Computational notebook: a minibinder for a DUF1492 domain-containing protein

The target is a DUF1492 domain-containing protein from Catenibacterium mitsuokai.

Target sequence: MSRVKEQLENYRFLKERVEYLENRLVNVKAISYSSYGSTGIPKTKQDLILEKDELIKEMDETRRLVYSIKDTKLRCILCYRYLDGMTIEQVADEMNYSAHHVWKMLRDALSELENAHKCT

Starting binder, 66 residues: DEFARLLRDFMERFERIVRRYAASGDLDPEDFIEELAEAFNDLRISMRLAEFRRRARSGSDADENQ

Predicted structure:
Amino acid sequence: MSRVKEQLENYRFLKERVEYLENRLVNVKAISYSSYGSTGIPKTKQDLILEKDELIKEMDETRRLVYSIKDTKLRCILCYRYLDGMTIEQVADEMNYSAHHVWKMLRDALSELENAHKCT
Amino acid sequence: DEFARLLRDFMERFERIVRRYAASGDLDPEDFIEELAEAFNDLRISMRLAEFRRRARSGSDADENQ
């Protein structure tokens, strides 16, 4: 699996983790309770804020990667698939394409991103 | 429940891919394997996301210690 595809797939986990951290930050009492069930050191409110900020930075990096695609159709497909978390079938319905066609367009979009990042 | 739903969604996608390639002699067999690999990868990701959500609900149950 390419580093680009891993970065794109990770976006949904980042989003879920940020949502989790936001809920914890609103609920100070829950922060205390979740720390007691482990052998680890209790997390402070500041630790959670710093983690959330770093995850948001990673999400911004992934969005910039997707926005770097110049082809509007390929960019839209990447947005639907990886940023919005739609299945290939849902993207196909949204854009009125077949699922196979969407799969091929995703393959092309990933290839373009991988080629753009060969210099690193 | 959610695991059963994820399996049904995967099986439907698996079936659609198989039928497409069985019906057409013009499709590249390597594409078949790649499409299947993507379907398996989506199932893996969906299961991991469901686990994240399950753990978040358990961690947010405020009355566990009462």
């Amino acid at each position: 699996m390419s580093r680009v595809k891993e970065q794109l797939e990770n976006y949904r986990f980042l989003k879920e983790r940020v949502e989790y951290l936001e809920n914890r930050l609103v609920n100070v009492k829950a922060i205390s309770y979740s720390s007691y069930g482990s052998t680890g050191i209790p997390k402070t409110k500041q630790d959670l804020i710093l983690e959330k900020d770093e995850l948001i930075k990673e999400m911004d990096e992934t969005r910039r990667l997707v926005y770097s695609i110049k082809d509007t159709k390929l960019r839209c497909i990447l947005c639907y698939r990886y940023l919005d978390g739609m299945t290939i079938e849902q993207v196909a319905d949204e854009m009125n394409y077949s699922a196979h066609h969407v799969w091929k367009m995703l393959r092309d979009a990933l290839s373009e991103l991988e080629n753009a990042h060969k210099c690193t | 429940d959610e695991f059963a739903r994820l399996l049904r969604d995967f099986m439907e996608r698996f079936e659609r891919i198989v039928r497409r390639y069985a019906a057409s002699g013009d499709l590249d067999p390597e594409d078949f394997i790649e499409e299947l690999a993507e379907a398996f990868n989506d199932l893996r990701i969906s299961m991991r996301l469901a686990e994240f959500r399950r753990r978040a609900r358990s961690g947010s149950d405020a009355d566990e210690n009462q």

The structures are computer models, and the effect of each edit is likewise computed, from scores of the modelled interface; nothing here is measured at the bench.

1. Step 1 makes the edits D31K and N65Y in the starting binder. Following D31K and N65Y, this binder is predicted to bind the target far less tightly, so the starting binder remains the current lead. Asp31, on the binder's second helix, lies against the target's Trp103 and forms a salt bridge with the target's Arg107. The model gives no reliable placement for either new side chain. A likely reason is charge: lysine brings a positive group towards Arg107, which is also positive. Asn65, in the binder's C-terminal loop, has no lasting contact to lose, but the share of Tyr65 in the result is unknown.

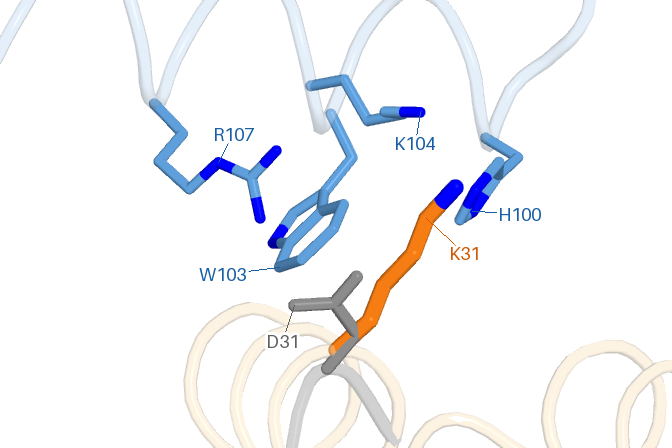
D31K, with the variant laid onto the earlier design's pose: old side chain gray, new one orange, and the target's His100, Trp103, Lys104 and Arg107 blue. Throughout, dashed lines are the polar contacts of just the one model drawn; the text follows the consensus of the predictions, so the two can differ.

2. Step 2 makes the edits F52M and E64L. When F52M and E64L are modelled together, the complex with the target is stabilized, and the pair is carried forward as the current lead. Phe52, on helix 2, makes no lasting contact with the target. Met52 does, resting against the target's Phe13, Glu16 and Arg17. In the C-terminal loop, Glu64 also starts without a steady partner, and Leu64 only grazes the target's Arg17 and Arg24. The gain probably owes something to the new nonpolar contact with Phe13, though the two edits are not tested apart.

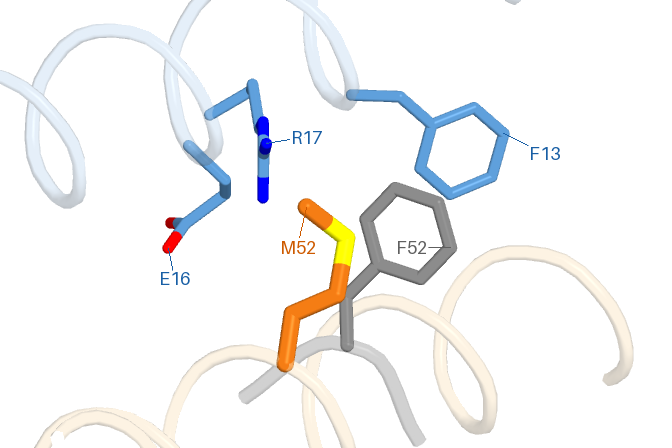
F52M beside the target's Phe13, Glu16 and Arg17.

3. Step 3 makes the edits A62P and D63G, neighbours in the C-terminal loop. Introduced into the binder, A62P and D63G give a predicted affinity that is improved, and both join the current lead. Neither Ala62 nor Asp63 holds a steady contact beforehand. Pro62 now sits against the target's Tyr20, while Gly63 comes only lightly near the target's Arg17. Elsewhere, the binder's Leu27 gains contact with the target's His100, and the binder's Arg16 lets go of the target's Glu89. Proline against an aromatic ring is a favorable nonpolar pairing, which may explain part of the gain.

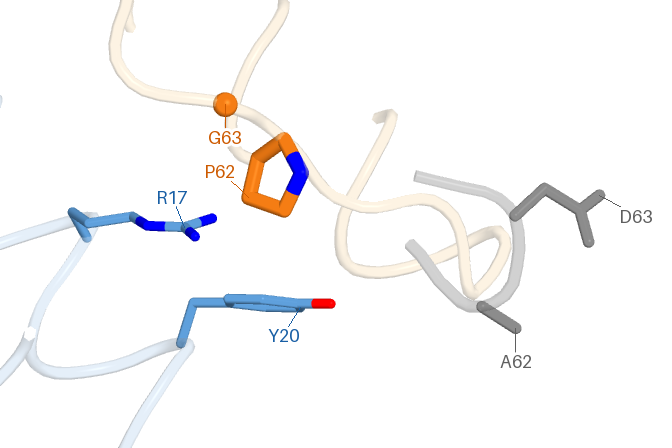
A62P and D63G near the target's Arg17 and Tyr20, with the old binder laid onto the new pose.

4. Step 4 makes the edits R44Y and I45D on helix 2. It would seem that R44Y and I45D leave predicted affinity for the target much lower, and the current lead is kept. Ile45 packs against the target's Glu9 and Phe13. Asp45 still touches Phe13 and gains a salt bridge with the target's Arg12, but it also sets a negative charge close to Glu9. Arg44 has only slight contact with the target's Met1 and Glu9, and Tyr44 has none that lasts. The binder's Leu27 and Pro62 also lose their contacts with His100 and Tyr20. Repulsion from Glu9 may outweigh the new salt bridge.

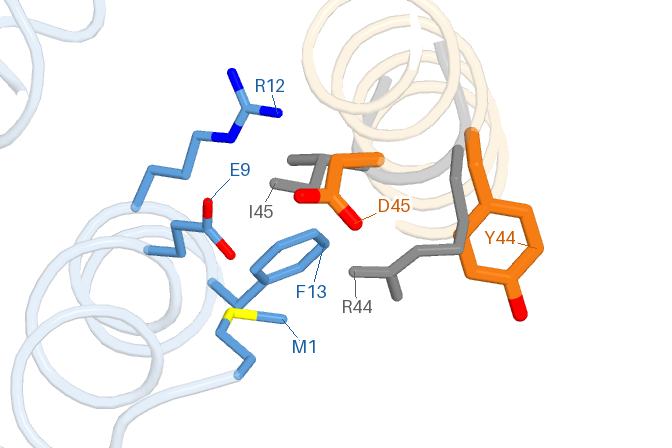
I45D and R44Y around the target's Met1, Glu9, Arg12 and Phe13.

5. Step 5 makes the edits S60E and N65P in the C-terminal loop. Log, by prediction: mut=S60E, N65P vs ref=the current lead -> better. Both edits are carried forward. Asn65 has no steady partner on the target, whereas Pro65 packs against the target's Phe13. Ser60 brushes the target's Tyr20, and Glu60 does no more than that. The binder's Ala56 gives up its own contact with Tyr20. The added nonpolar contact at Phe13 is the plainest candidate for the gain, but no variant separates the pair.

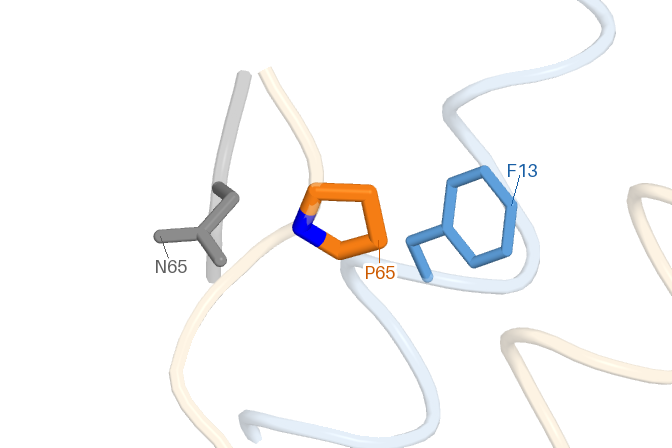
N65P beside the target's Phe13.

6. Step 6 makes the edits R20D and R54F. Following R20D and R54F, this binder is predicted to bind the target about as tightly as the current lead, which stays in place. Arg20, on the binder's first helix, packs on the target's His100; Asp20 scarcely reaches it. Position 54, on helix 2, has no steady contact as either arginine or phenylalanine. Around them, the binder's Tyr21 takes up contact with His100 and Glu34 forms a salt bridge with the target's Arg107, while Glu38 loses its salt bridge with the target's Arg81 but packs on Trp103. These gains and losses may roughly cancel.

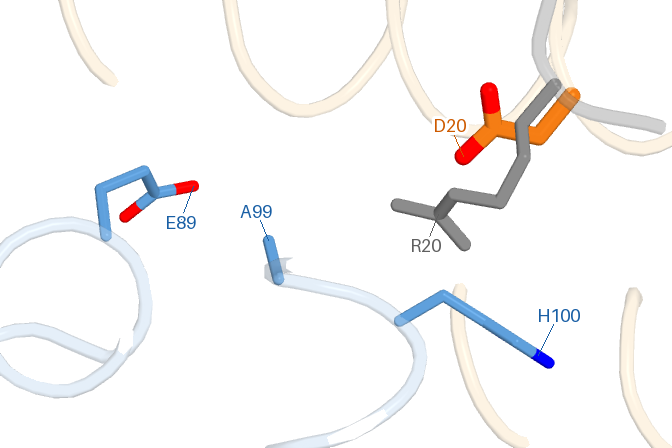
R20D near the target's Glu89, Ala99 and His100.

7. Step 7 makes the edits L49V and D61A. When L49V and D61A are modelled, the complex with the target is strongly destabilized, and the current lead is unchanged. Leu49, on helix 2, packs on the target's Arg12 and Phe13. Val49 keeps both contacts and adds Glu16, so the contact list shows no loss there. Asp61, in the C-terminal loop, forms a salt bridge with the target's Arg17, and uncharged Ala61 has no steady contact at all. The missing salt bridge fits the drop, though the smaller valine could also contribute.

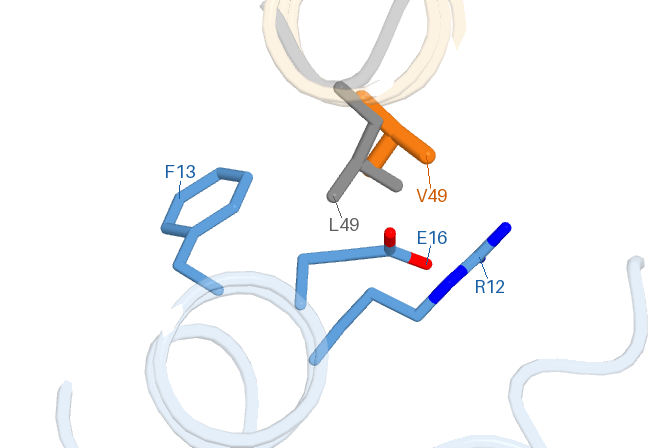
L49V against the target's Arg12, Phe13 and Glu16.

8. Step 8 makes the edits Y21H and E38F. Introduced into the binder, Y21H and E38F give a predicted affinity that is compromised, and the current lead holds. Glu38, on helix 2, forms salt bridges with the target's Lys5 and Arg81, despite sitting near the negative Glu9. Phe38 packs on the target's Ile88 and Trp103 instead. On helix 1, residue 21 touches His100 only lightly before and after. New salt bridges from the binder's Arg16 to Glu89 and from Glu34 to Arg107 do not rescue the design. The likely cost is the loss of a negative charge between two positive target residues.

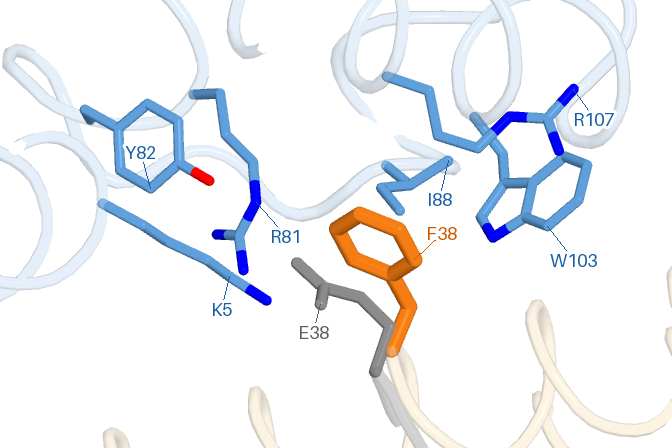
E38F among the target's Lys5, Arg81, Tyr82, Ile88, Trp103 and Arg107.

9. Step 9 makes the edits E35D and E38D, both on helix 2. It would seem that E35D and E38D leave predicted affinity for the target far lower, and neither is kept. Glu35 hydrogen-bonds to the target's His100 and packs on Trp103; Glu38 holds the salt bridges with Lys5 and Arg81. Neither aspartate can be placed with confidence. Aspartate keeps the negative charge but is shorter than glutamate, so reach may be the problem. Which position matters more stays open.

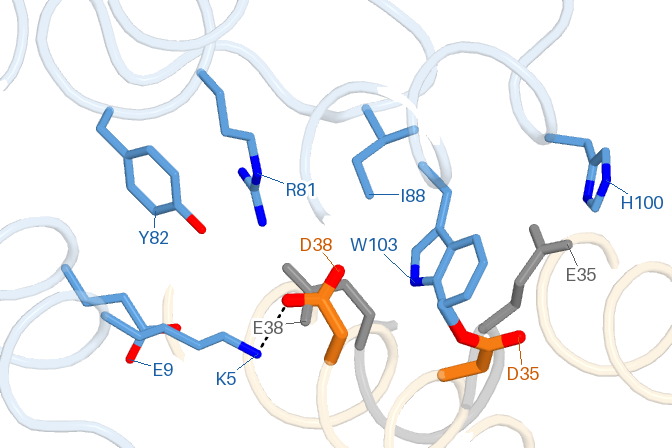
E38D and E35D near the target's Lys5, Glu9, Arg81, Tyr82, Ile88, His100 and Trp103.

10. Step 10 makes the edits E35M and G63P. Log, by prediction: mut=E35M, G63P vs ref=the current lead -> equivalent. The current lead is retained. Met35 gives up the hydrogen bond to the target's His100 but packs on Ala99, His100 and Trp103. Pro63 stays as lightly placed near Arg17 as Gly63. Nearby, the binder's Arg13 gains contact with the target's Thr87, Asp31 trades its salt bridge with Arg107 for a hydrogen bond and packing at His100, and Arg20 leaves His100. Broader nonpolar contact may make up for the lost polar ones.

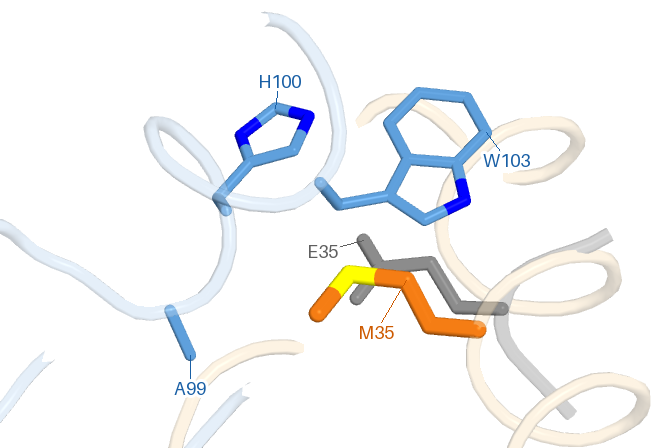
E35M beside the target's Ala99, His100 and Trp103.

11. Step 11 makes the edits R13H and E35Q. Following R13H and E35Q, this binder is predicted to bind the target far less tightly, and the current lead stands. Arg13, on helix 1, packs on the target's Glu89 and pairs with it in a salt bridge, even with the positive Arg81 close by. His13 keeps the packing but not the salt bridge. Gln35 retains glutamate's hydrogen bond to His100 and its packing on Trp103. The binder's Arg20 forms a salt bridge with Glu89, but leaves His100. The lost charge pairing at position 13 is a plausible cause, not a proven one.

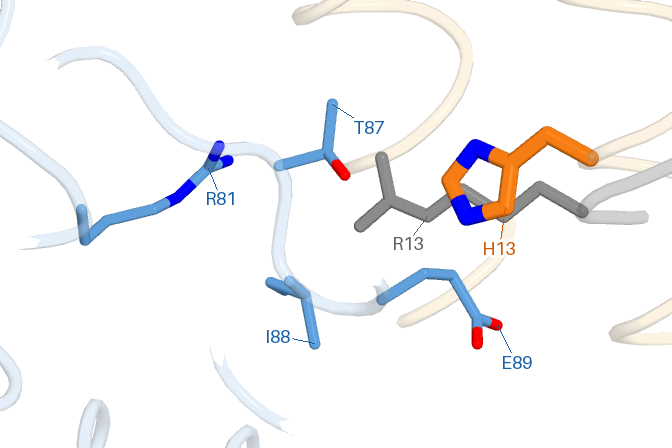
R13H near the target's Arg81, Thr87, Ile88 and Glu89.

12. Step 12 makes the edits E51R and G63D. When E51R and G63D are modelled, the complex with the target is strongly destabilized, so the current lead remains. Residue 51, on helix 2, has no steady contact in either form. Asp63 gains a hydrogen bond from its backbone to the target's Arg17. Yet the neighbouring loop loosens: the binder's Pro62 loses Tyr20, and Leu64 loses Phe13 and Leu14. That lost nonpolar packing may outweigh the new hydrogen bond.

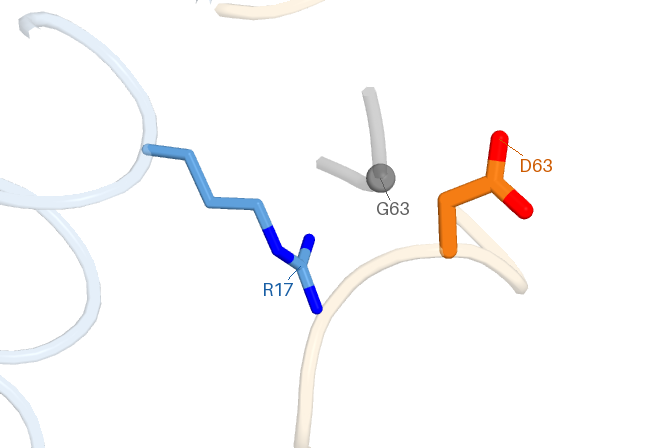
G63D beside the target's Arg17.

13. Step 13 makes the edits R53I and E60R. Introduced into the binder, R53I and E60R give a predicted affinity that is badly compromised, and the current lead does not change. Arg53, on helix 2, packs on the target's Glu16 and forms a salt bridge with it. Glu60 merely brushes Tyr20. Neither replacement settles into a trustworthy position in the model. Isoleucine has no charge to offer Glu16, which probably hurts, though E60R may share the blame.

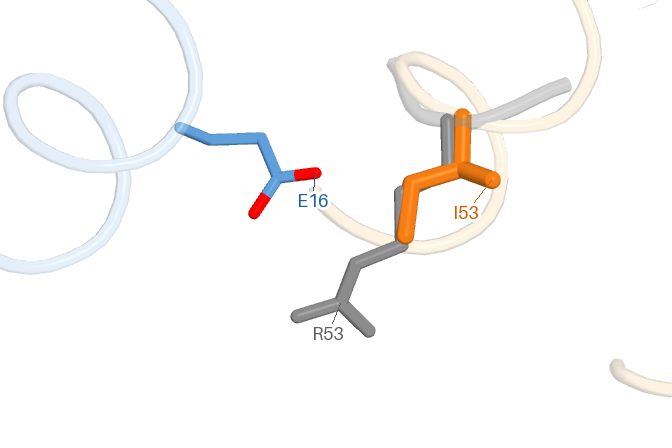
R53I near the target's Glu16, with the variant laid onto the earlier design's pose.

14. Step 14 makes the edits P62L and G63E. It would seem that P62L and G63E leave predicted affinity for the target lower, and the current lead is retained. Pro62 packs on the target's Tyr20. Leu62 loses that contact, although its backbone hydrogen-bonds to Arg17. Glu63 has no steady contact, where Gly63 had a faint one. The binder's Ala56 moves onto Tyr20 and Leu64 onto the target's Leu55, without making up the difference. Losing proline's contact with the aromatic ring may be part of the cost.

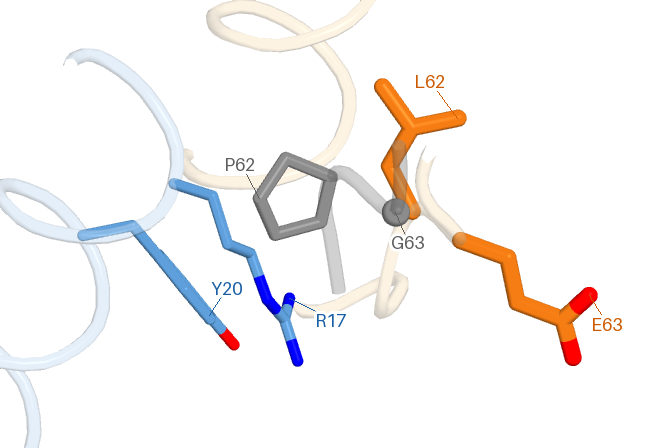
P62L and G63E near the target's Arg17 and Tyr20.

15. Step 15 makes the edits E35M and R48T, both on helix 2. Log, by prediction: mut=E35M, R48T vs ref=the current lead -> better. Both are carried forward. Met35 again exchanges glutamate's hydrogen bond to His100 for packing on the target's Ala99, His100 and Trp103, with the same shifts at the binder's Arg13, Arg20 and Asp31 as in step 10. Thr48 keeps arginine's contact with Phe13. Since E35M with G63P only matches the lead in step 10, R48T may help here, or G63P may have held that design back; the contacts do not decide.

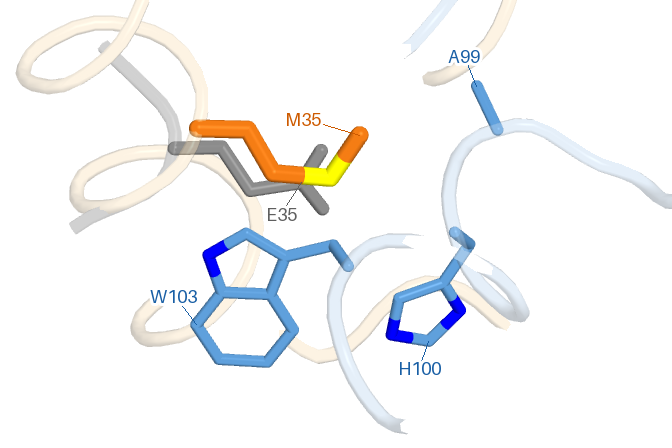
E35M beside the target's Ala99, His100 and Trp103.

16. Step 16 makes the edits R20D and F40A. Following R20D and F40A, this binder is predicted to bind the target about as tightly as the current lead, which is kept. Arg20 now only skims the target's Ser98 and Ala99, and Asp20 touches nothing steadily. Residue 40, on helix 2, has no lasting contact as phenylalanine or alanine. The binder's Arg16 gains packing on Glu89 and a salt bridge with the target's Asp93, with no clear benefit. Little contact is at stake at either edited position, which fits the small effect.

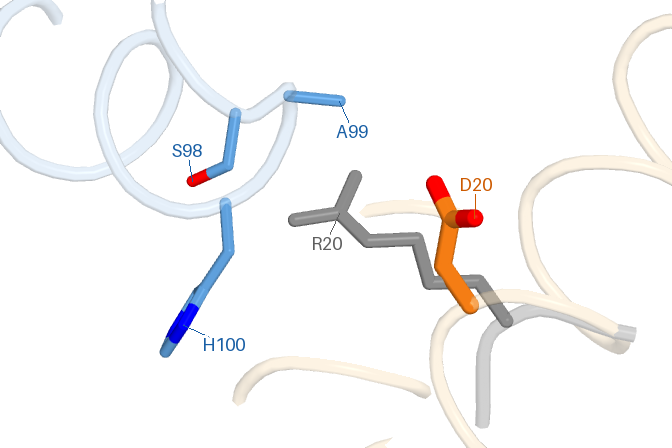
R20D near the target's Ser98, Ala99 and His100.

17. Step 17 makes the edits A22E and L27M. When A22E and L27M are modelled, the complex with the target is essentially unaffected, and the current lead stays. Leu27, in the loop between the helices, packs on the target's His100, and Met27 does the same. Residue 22, on helix 1, is without steady contact either way. The binder's Arg44 gains a salt bridge with the target's Glu9. Leucine and methionine are both nonpolar and of similar size, consistent with the even result.

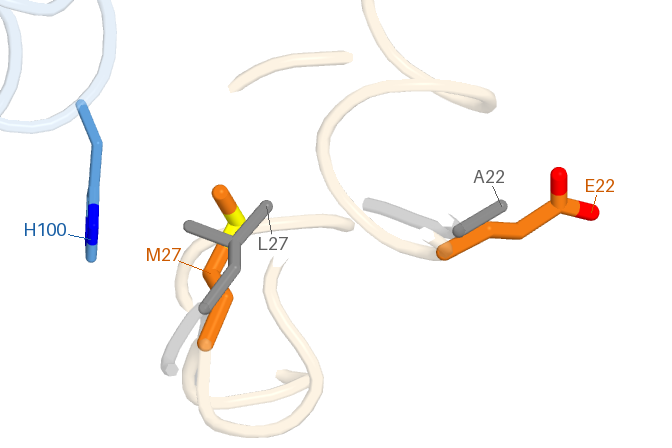
L27M and A22E near the target's His100.

The best design overall is the one from step 15, carrying F52M, E64L, A62P, D63G, S60E, N65P, E35M and R48T. It is predicted to bind far better than the starting binder.

Final binder: DEFARLLRDFMERFERIVRRYAASGDLDPEDFIEMLAEAFNDLRISMTLAEMRRRARSGEDPGLPQ

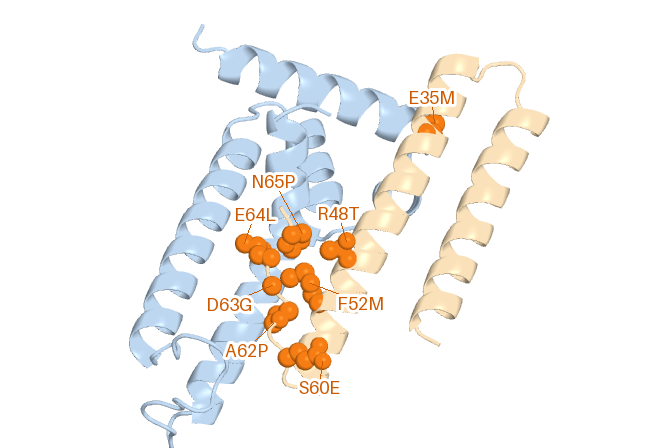
The whole final complex, target pale blue and binder pale orange, with the side chains that differ from the start shown as orange spheres.

What this target wants from a binder, as far as the predictions favor anything, is nonpolar packing framed by well-matched charges. Around the target's Phe13 and Tyr20 they favor Ile45, Leu49, Met52, Pro62, Leu64 and Pro65, with Thr48 also suitable. Near His100 and Trp103 they favor Met35, with Leu or Met at 27 and an acid at 31.

For charge, they favor Glu38 facing Lys5 and Arg81, Arg13 facing Glu89, Arg53 facing Glu16 and Asp61 facing Arg17. Asp42, which pairs with Arg81, is never varied. Changes at 13, 31, 38, 53 and 61 all come in losing pairs, so each position's own weight is uncertain. Positions 20, 22, 40 and 54 appear tolerant.

The predictions advise against a positive charge at 31 near Arg107, an acid at 45 near Glu9, and a shortened or uncharged residue at 38. At 63 glycine is the safer choice: the pairs containing Asp or Glu there both lose, while proline is only matched, alongside E35M.